# Recognition of an Arginine and Its Neighbouring Hydrophobic Patch

An arginine projected from a helix near the target's C-terminus, offering a charged tip and a nonpolar stem beside a patch of leucines and phenylalanines. The target was a dinitrogenase iron-molybdenum cofactor biosynthesis domain-containing protein from Prolixibacteraceae, and its partner was a helical minibinder of 92 residues. All structures and binding effects described here came from computation rather than measurement.

Target sequence: MIAISATDKKLTAPMDLRFGRAPYFFISDGEESRFIVNPYCHEETDVAPRVVKLLSEAKVDKLITGEVGPKAHTSLYKNRIQIIMLDEERIKISQVLRKIKF

Starting binder: SIREELRKFMIETMERVRAKLLKAGKGDDAAKVKALTDKLKAGDYDAIAQSMDLVDNSDTLTKIFYEALEDMGGDGAANARFTRLAAAHFMN

Backbone model:
């Protein structure tokens, strides 16, 4: 299962360069695909570990996103989630799917 | 097949996009959309990615594309179907 941090629940939406503050995640295994809401993106504390738990429970093993902080990196590593970091502004979810081999 | 389902779905969506562009007086954009829709109708699968490139590179077309999806199936149903078909096509 892969996840992509998303600014909106649309394939033509930009990937969100933020991990924990992204309002949505695109989730797919290549056959089934959906967007999920990130309920923690506006929380004041403990955002990263809660978001990592959300992705782990969705059985995500690869995350495509922008930057991750040290706490997020540690939590993703502990949950065996590989990180693919892209710093390209305004790259769309649909473009990530065509560019990255999963 | 996924790409046949997506091709047909894109034809329906892009025809609605063209109609909305014409109503908005955006004839130049409508002509671009028609050219790609005609390729889709002729069975050209490369026009799927070309249509997505056109939409992805225009804020106006992105907005109208998702308005057309809502007309095809409210409460996000058409967007969910588009997401499944397009993602499966591009990830394959």
């Amino acid at each position: 299962m892969i996840a992509i941090s998303a600014t909106d629940k649309k394939l033509t939406a930009p990937m969100d360069l933020r991990f924990g503050r992204a309002p949505y995640f695109f989730i797919s295994d290549g056959e089934e695909s959906r967007f999920i809401v990130n309920p923690y993106c506006h929380e004041e504390t403990d955002v990263a570990p809660r978001v990592v738990k959300l992705l782990s429970e969705a059985k995500v093993d690869k995350l495509i996103t922008g930057e991750v902080g040290p706490k997020a990196h540690t939590s993703l590593y502990k949950n065996r989630i590989q990180i693919i970091m892209l710093d390209e502004e305004r790259i769309k979810i649909s473009q990530v799917l065509r560019k990255i081999k999963f | 097949s996924i790409r046949e389902e997506l091709r047909k779905f894109m034809i329906e969506t892009m025809e609605r996009v063209r109609a909305k562009l014409l109503k908005a007086g955006k004839g130049d954009d409508a002509a671009k959309v028609k050219a790609l829709t005609d390729k889709l109708k002729a069975g050209d699968y490369d026009a799927i990615a070309q249509s997505m490139d056109l939409v992805d590179n225009s804020d106006t077309l992105t907005k109208i594309f998702y308005e057309a999806l809502e007309d095809m199936g409210g409460d996000g149903a058409a967007n969910a179907r588009f997401t499944r078909l397009a993602a499966a096509h591009f990830m394959n």

At the outset, binder D53 and D56 formed salt bridges with that arginine, target R98. The binder's fifth helix covered the hydrophobic patch, including target L11, F26 and L97. Each design was made from the best one so far, the working design, and its mutations were carried forward only where stated.

## The leucine in the target loop and the binder's first helix

The F82H design was predicted to bind far more loosely than the starting binder. Binder F82 had rested against target L11, whereas the histidine variant could not be placed reliably. A smaller, more polar ring was probably a poor partner for leucine.

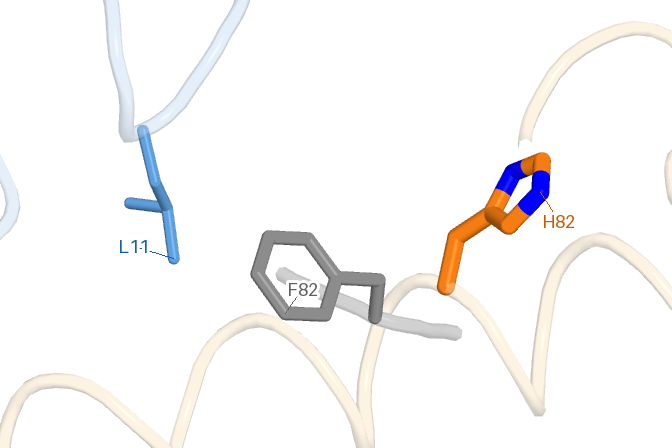
F82H laid onto the earlier pose near target L11, with the old side chain gray, the new one orange and target residues blue. Throughout, dashed lines are the polar contacts of just the one model drawn; the text goes by what most predictions agree on, which may be fewer bonds.

The R3K mutant was expected to bind about as avidly as the working design. Neither arginine nor lysine at this first-helix position kept in contact with the target, and the exchange conserved the charge.

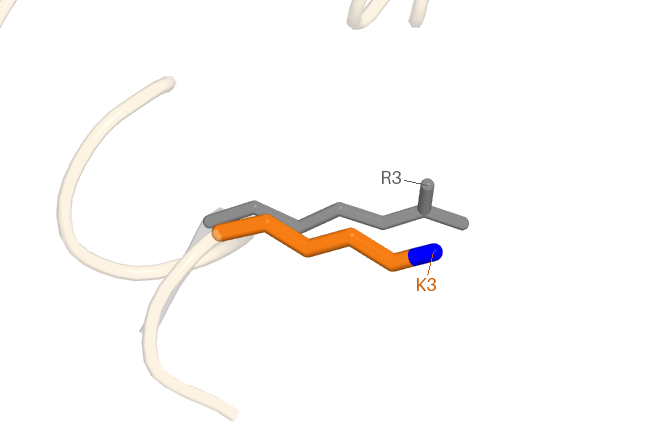
R3K, with no target residue near enough to be drawn.

Together, D59A and F82Y compromised predicted affinity. Alanine removed the salt bridge from binder D59 to target R90, and the tyrosine only grazed target L11. Binder Y66 also lost its hydrogen bond to the backbone of target T12. Either mutation could have been responsible.

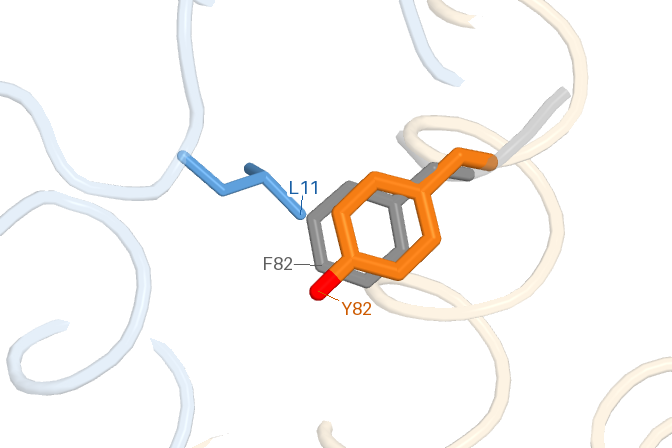
F82Y beside target L11.

## The face of the target helix and the binder's second helix

A86Y outperformed the working design in predicted binding and was carried forward. The alanine, on the fifth helix, had scarcely reached target L11. Tyrosine lay against target L11, S94, L97 and R98, with hydrogen bonds to R98 and the backbone of S94. Its ring apparently filled the space between loop and helix while its hydroxyl found polar partners.

Elsewhere, binder T62 gained a hydrogen bond to target K92, although binder Y66 lost one to target T12 and binder F90 no longer packed against target L97.

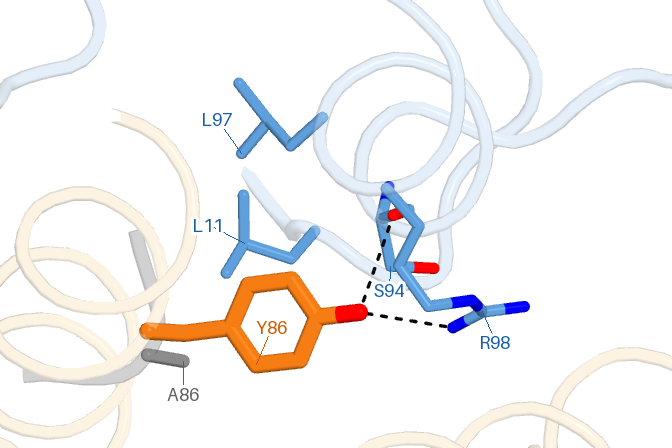
A86Y among target L11, S94, L97 and R98.

D28E left modelled binding on par with the new working design. Neither acid at this second-helix position engaged the target steadily, so the extra methylene presumably had little to alter.

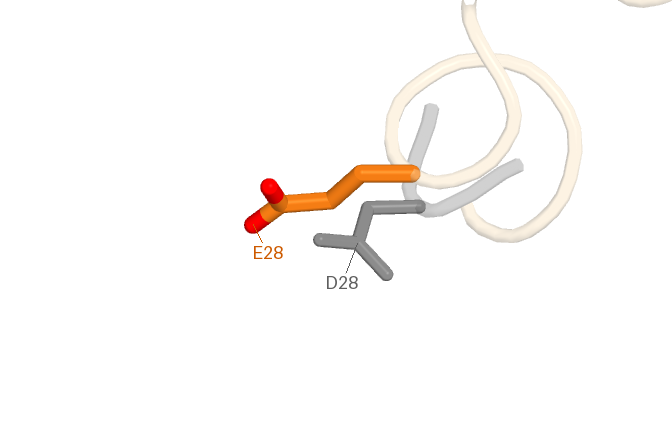
D28E, with no target residue within drawing distance.

## Around the arginine and the neighbouring turn

The A49Y mutant was expected to bind less avidly than the working design. Alanine on the binder's third helix had only brushed target R98, and the much larger tyrosine did no more. The contacts did not explain the decline.

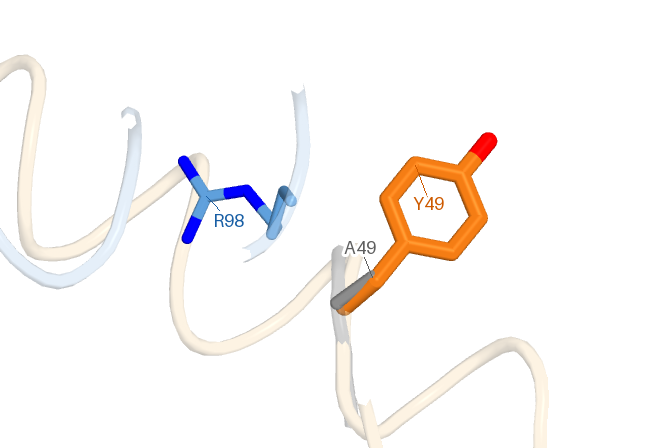
A49Y near target R98.

The combination of D59E and M91A lowered computed affinity. Binder M91 had spread across target I2, S28, G30, L97 and F102, but alanine reached only G30 and F102. Glutamate kept the charge of D59 without keeping its bridge to target R90. Binder D56 also lost its contact with target Q95 and its bridge to R98, and binder T62 its hydrogen bond to target K92. The costs of lost packing and lost polar contacts could not be separated.

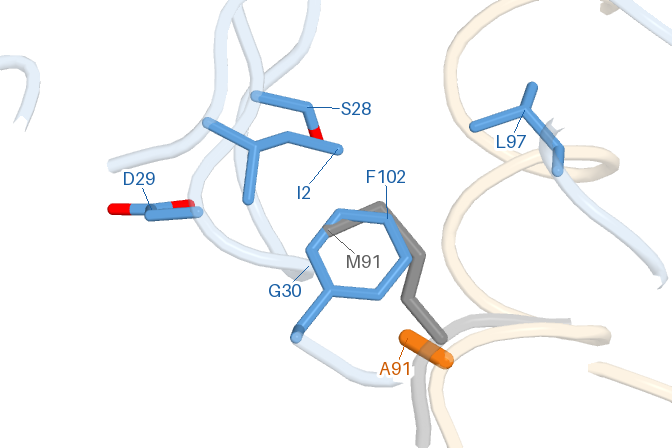
M91A with target I2, S28, D29, G30, L97 and F102.

A49V with A88V was predicted to underperform the working design by a wide margin. Both alanines had been peripheral, near target R98 and G30 respectively. Binder V49 now leaned on target R98, and V88 on target E31. These added contacts did not account for the result, though branched valines are less favourable in helices than alanines and may have strained the binder.

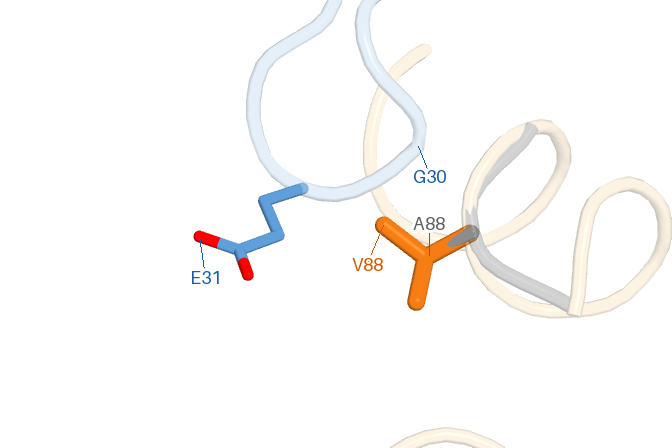
A88V beside target G30 and E31.

## The hydrophobic patch and its rim

The design carrying T62N and A87F was modelled as a far looser binder than the working design. Binder T62 had touched target T12 and hydrogen-bonded to target K92, while the methyl of binder A87 sat against F26 on a target strand. No dependable pose emerged. A phenyl ring may have been too large for that space, but its effect was not isolated.

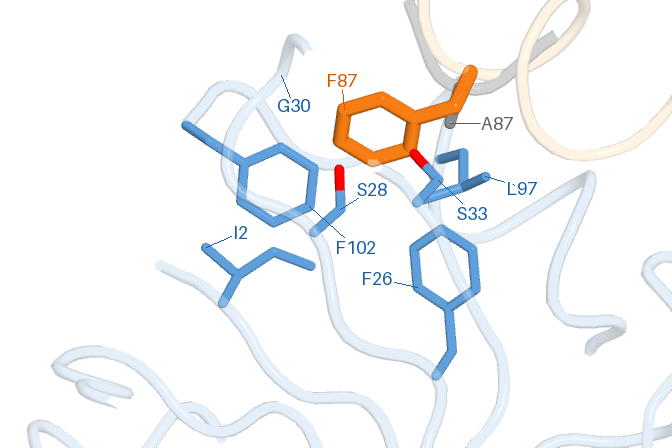
A87F amid target I2, F26, S28, G30, S33, L97 and F102.

The N57Q and F82D double mutant was expected to bind much less avidly. Binder N57 had made only glancing contact with target Q95, whereas F82 had covered target L11. The new arrangement was uncertain, but replacing a hydrophobic ring with a carboxylate seemed the likelier cause.

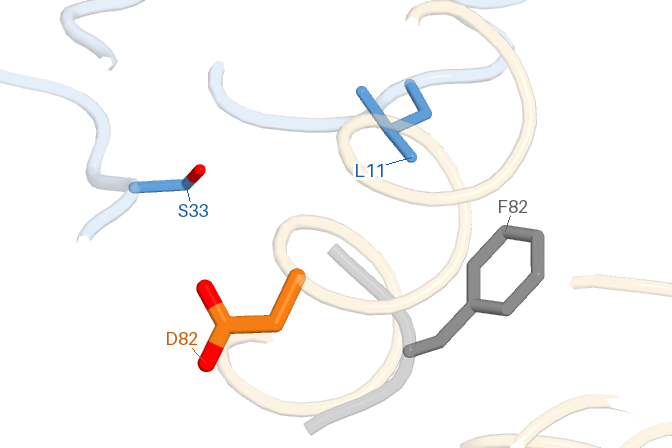
F82D laid onto the earlier pose near target L11 and S33.

D53A combined with A87E severely compromised predicted affinity. The first mutation removed an acid paired with target R98, and the second put a charge where a methyl had met target F26. Lost attraction and the cost of burying a carboxylate were both plausible, although the new contacts could not be trusted.

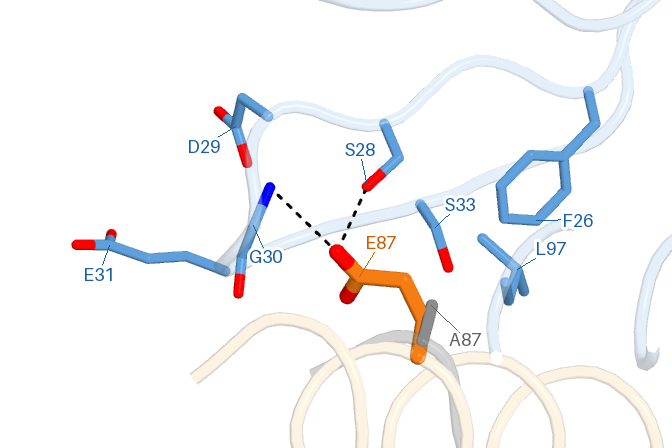
A87E with nearby target residues, including F26, S28, S33 and L97.

F65M with A87L fell far short of the working design in computed binding. Binder F65 had just skimmed target T12, and A87 had rested on target F26. Without a reliable pose, this design alone could not show which change mattered.

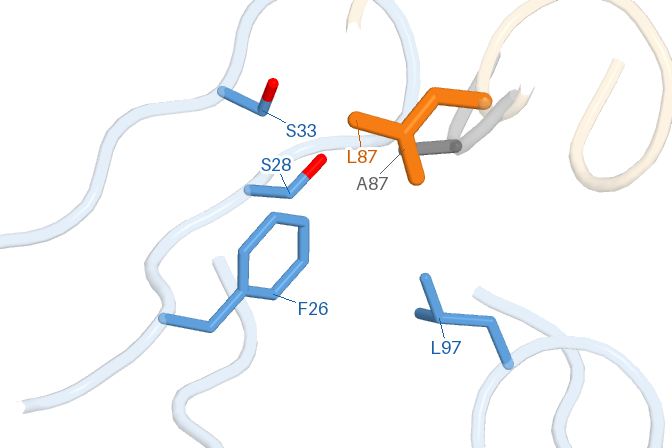
A87L near target F26, S28, S33 and L97.

Pairing D59Y with A87L gave a binder predicted to be far looser than the working design. Tyrosine could not supply the charge that had paired with target R90, and the binding geometry was again unresolved. The shared leucine became the natural suspect.

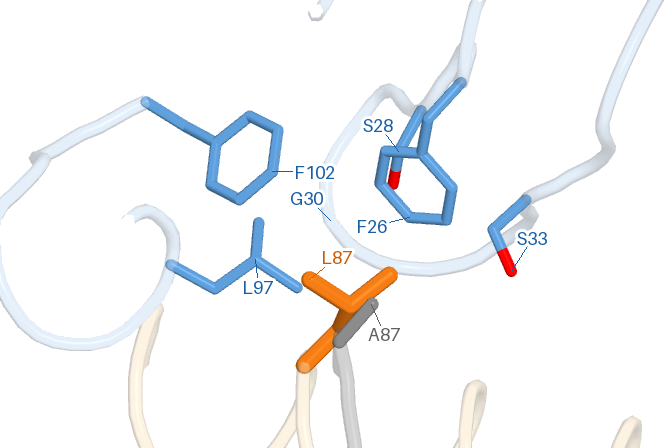
A87L among target F26, S28, G30, S33, L97 and F102.

The mutant bearing R84N and A87M was expected to bind far less avidly. Binder R84 had lain at the fringe of target E31 and S33, and neither new side chain could be located with confidence. Even flexible methionine may have needed more room than target F26 allowed, though R84N could have contributed.

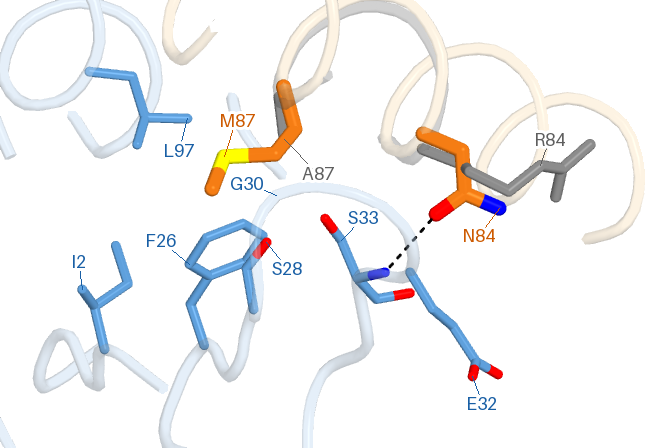
A87M and R84N with target residues including F26, S28, E32, S33 and L97.

A87L alone sharply reduced modelled affinity. Leucine retained alanine's contact with target F26 and also reached target L97. However, binder T83 lost its packing against F26, and binder N79 its hydrogen bond to the backbone of target K9. The larger residue seemed to prop the fifth helix away from the surface, an inference consistent with every replacement tried at position 87.

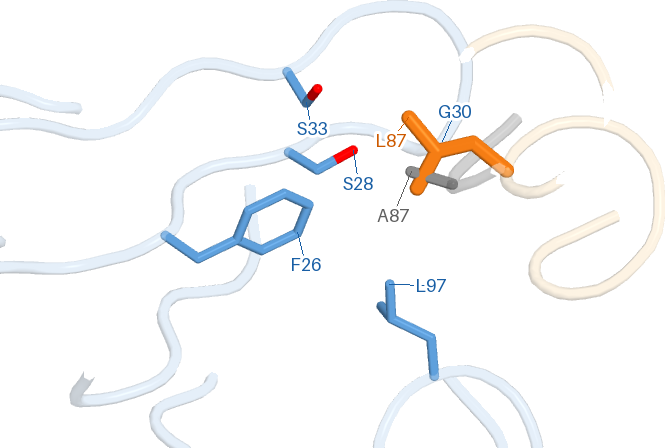
A87L beside target F26, S28, G30, S33 and L97.

F82Q greatly underperformed the working design in predicted binding. The ring that had covered target L11 became a polar amide, and no trustworthy pose was found. As with histidine and aspartate, the loss of nonpolar surface was the probable cause.

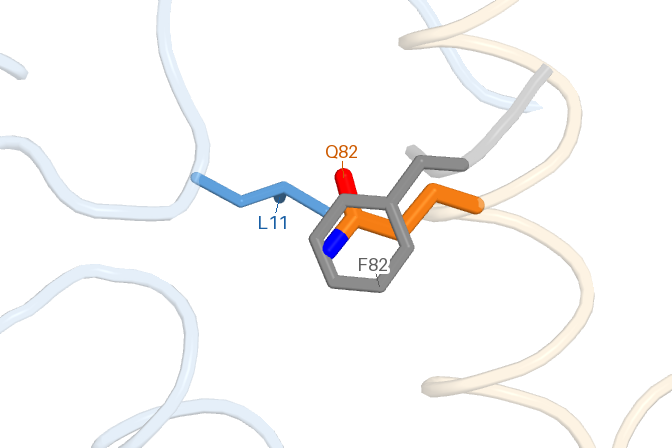
F82Q near target L11.

## The lysine-bearing loop and the binder's third helix

The design combining A49S and Y66D was predicted to bind far more tightly than the working design, and both mutations were carried forward. Serine, like alanine, hardly met target R98. On the fourth helix, binder Y66 had simply lain against target K10. Aspartate preserved that contact while adding a salt bridge to K10 and a hydrogen bond to target T12, and binder D56 gained a bridge to target K92.

A short acid appeared well matched to a loop presenting both an ammonium group and a hydroxyl. The contacts thus suggested a role for D66, but neither mutation was tested alone, so the gain belonged to the pair.

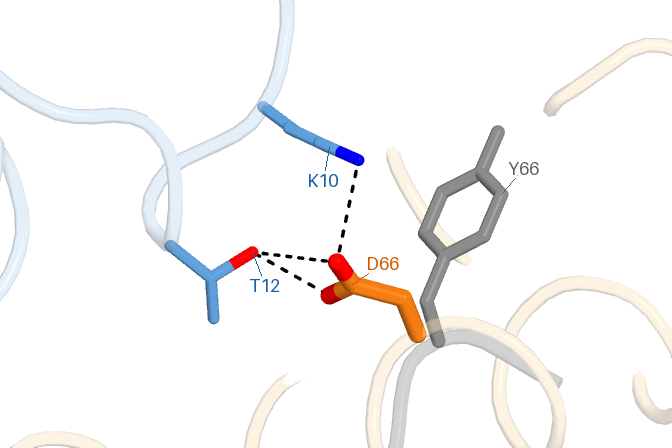
Y66D beside target K10 and T12.

The M52Y and F82L mutant was expected to bind less avidly than this new working design. Binder M52 had lightly touched target T12, S94 and R98, and tyrosine settled against target L11 and S94. Leucine at binder position 82, however, made only marginal contact with L11, and the bridge from binder D56 to target K92 disappeared. The added packing apparently did not repay those losses.

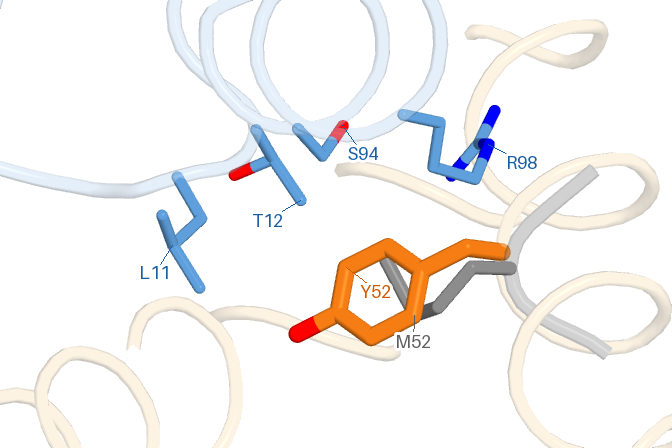
M52Y among target L11, T12, S94 and R98.

## The assembled interface

The best design overall carried A49S, Y66D and A86Y. It was predicted to bind far better than the starting binder, through a confidently modelled interface.

Final binder: SIREELRKFMIETMERVRAKLLKAGKGDDAAKVKALTDKLKAGDYDAISQSMDLVDNSDTLTKIFDEALEDMGGDGAANARFTRLYAAHFMN

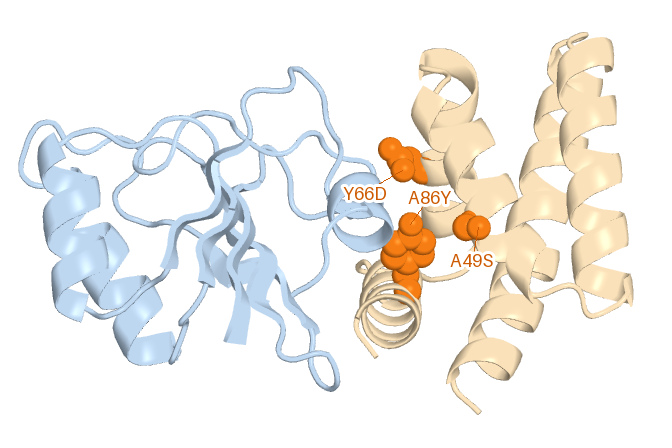
The final complex, with the target pale blue, the binder pale orange and side chains that differ from the start as orange spheres.

The predictions favoured a closely seated fifth helix with side chains sized to the target's hydrophobic patch. Binder F82 covered target L11, T83 met target L11, F26 and F35, and Y86 spanned loop and helix with both packing and hydrogen bonds. Binder F90 lay against target R98, while the long M91 reached target I2, L97 and F102.

Around this core, they favoured acids facing the target's basic residues: binder D53 at target R98, D56 at K92 and R98, and D66 at K10. Binder T62 and N79 added hydrogen bonds to the target's loops, and binder position 49 fared best in designs that kept it small.

The predictions argued most strongly against enlarging binder A87 opposite target F26, or giving up the nonpolar ring of binder F82 opposite target L11. Every design that did either was predicted to bind more weakly, even when it gained contacts nearby.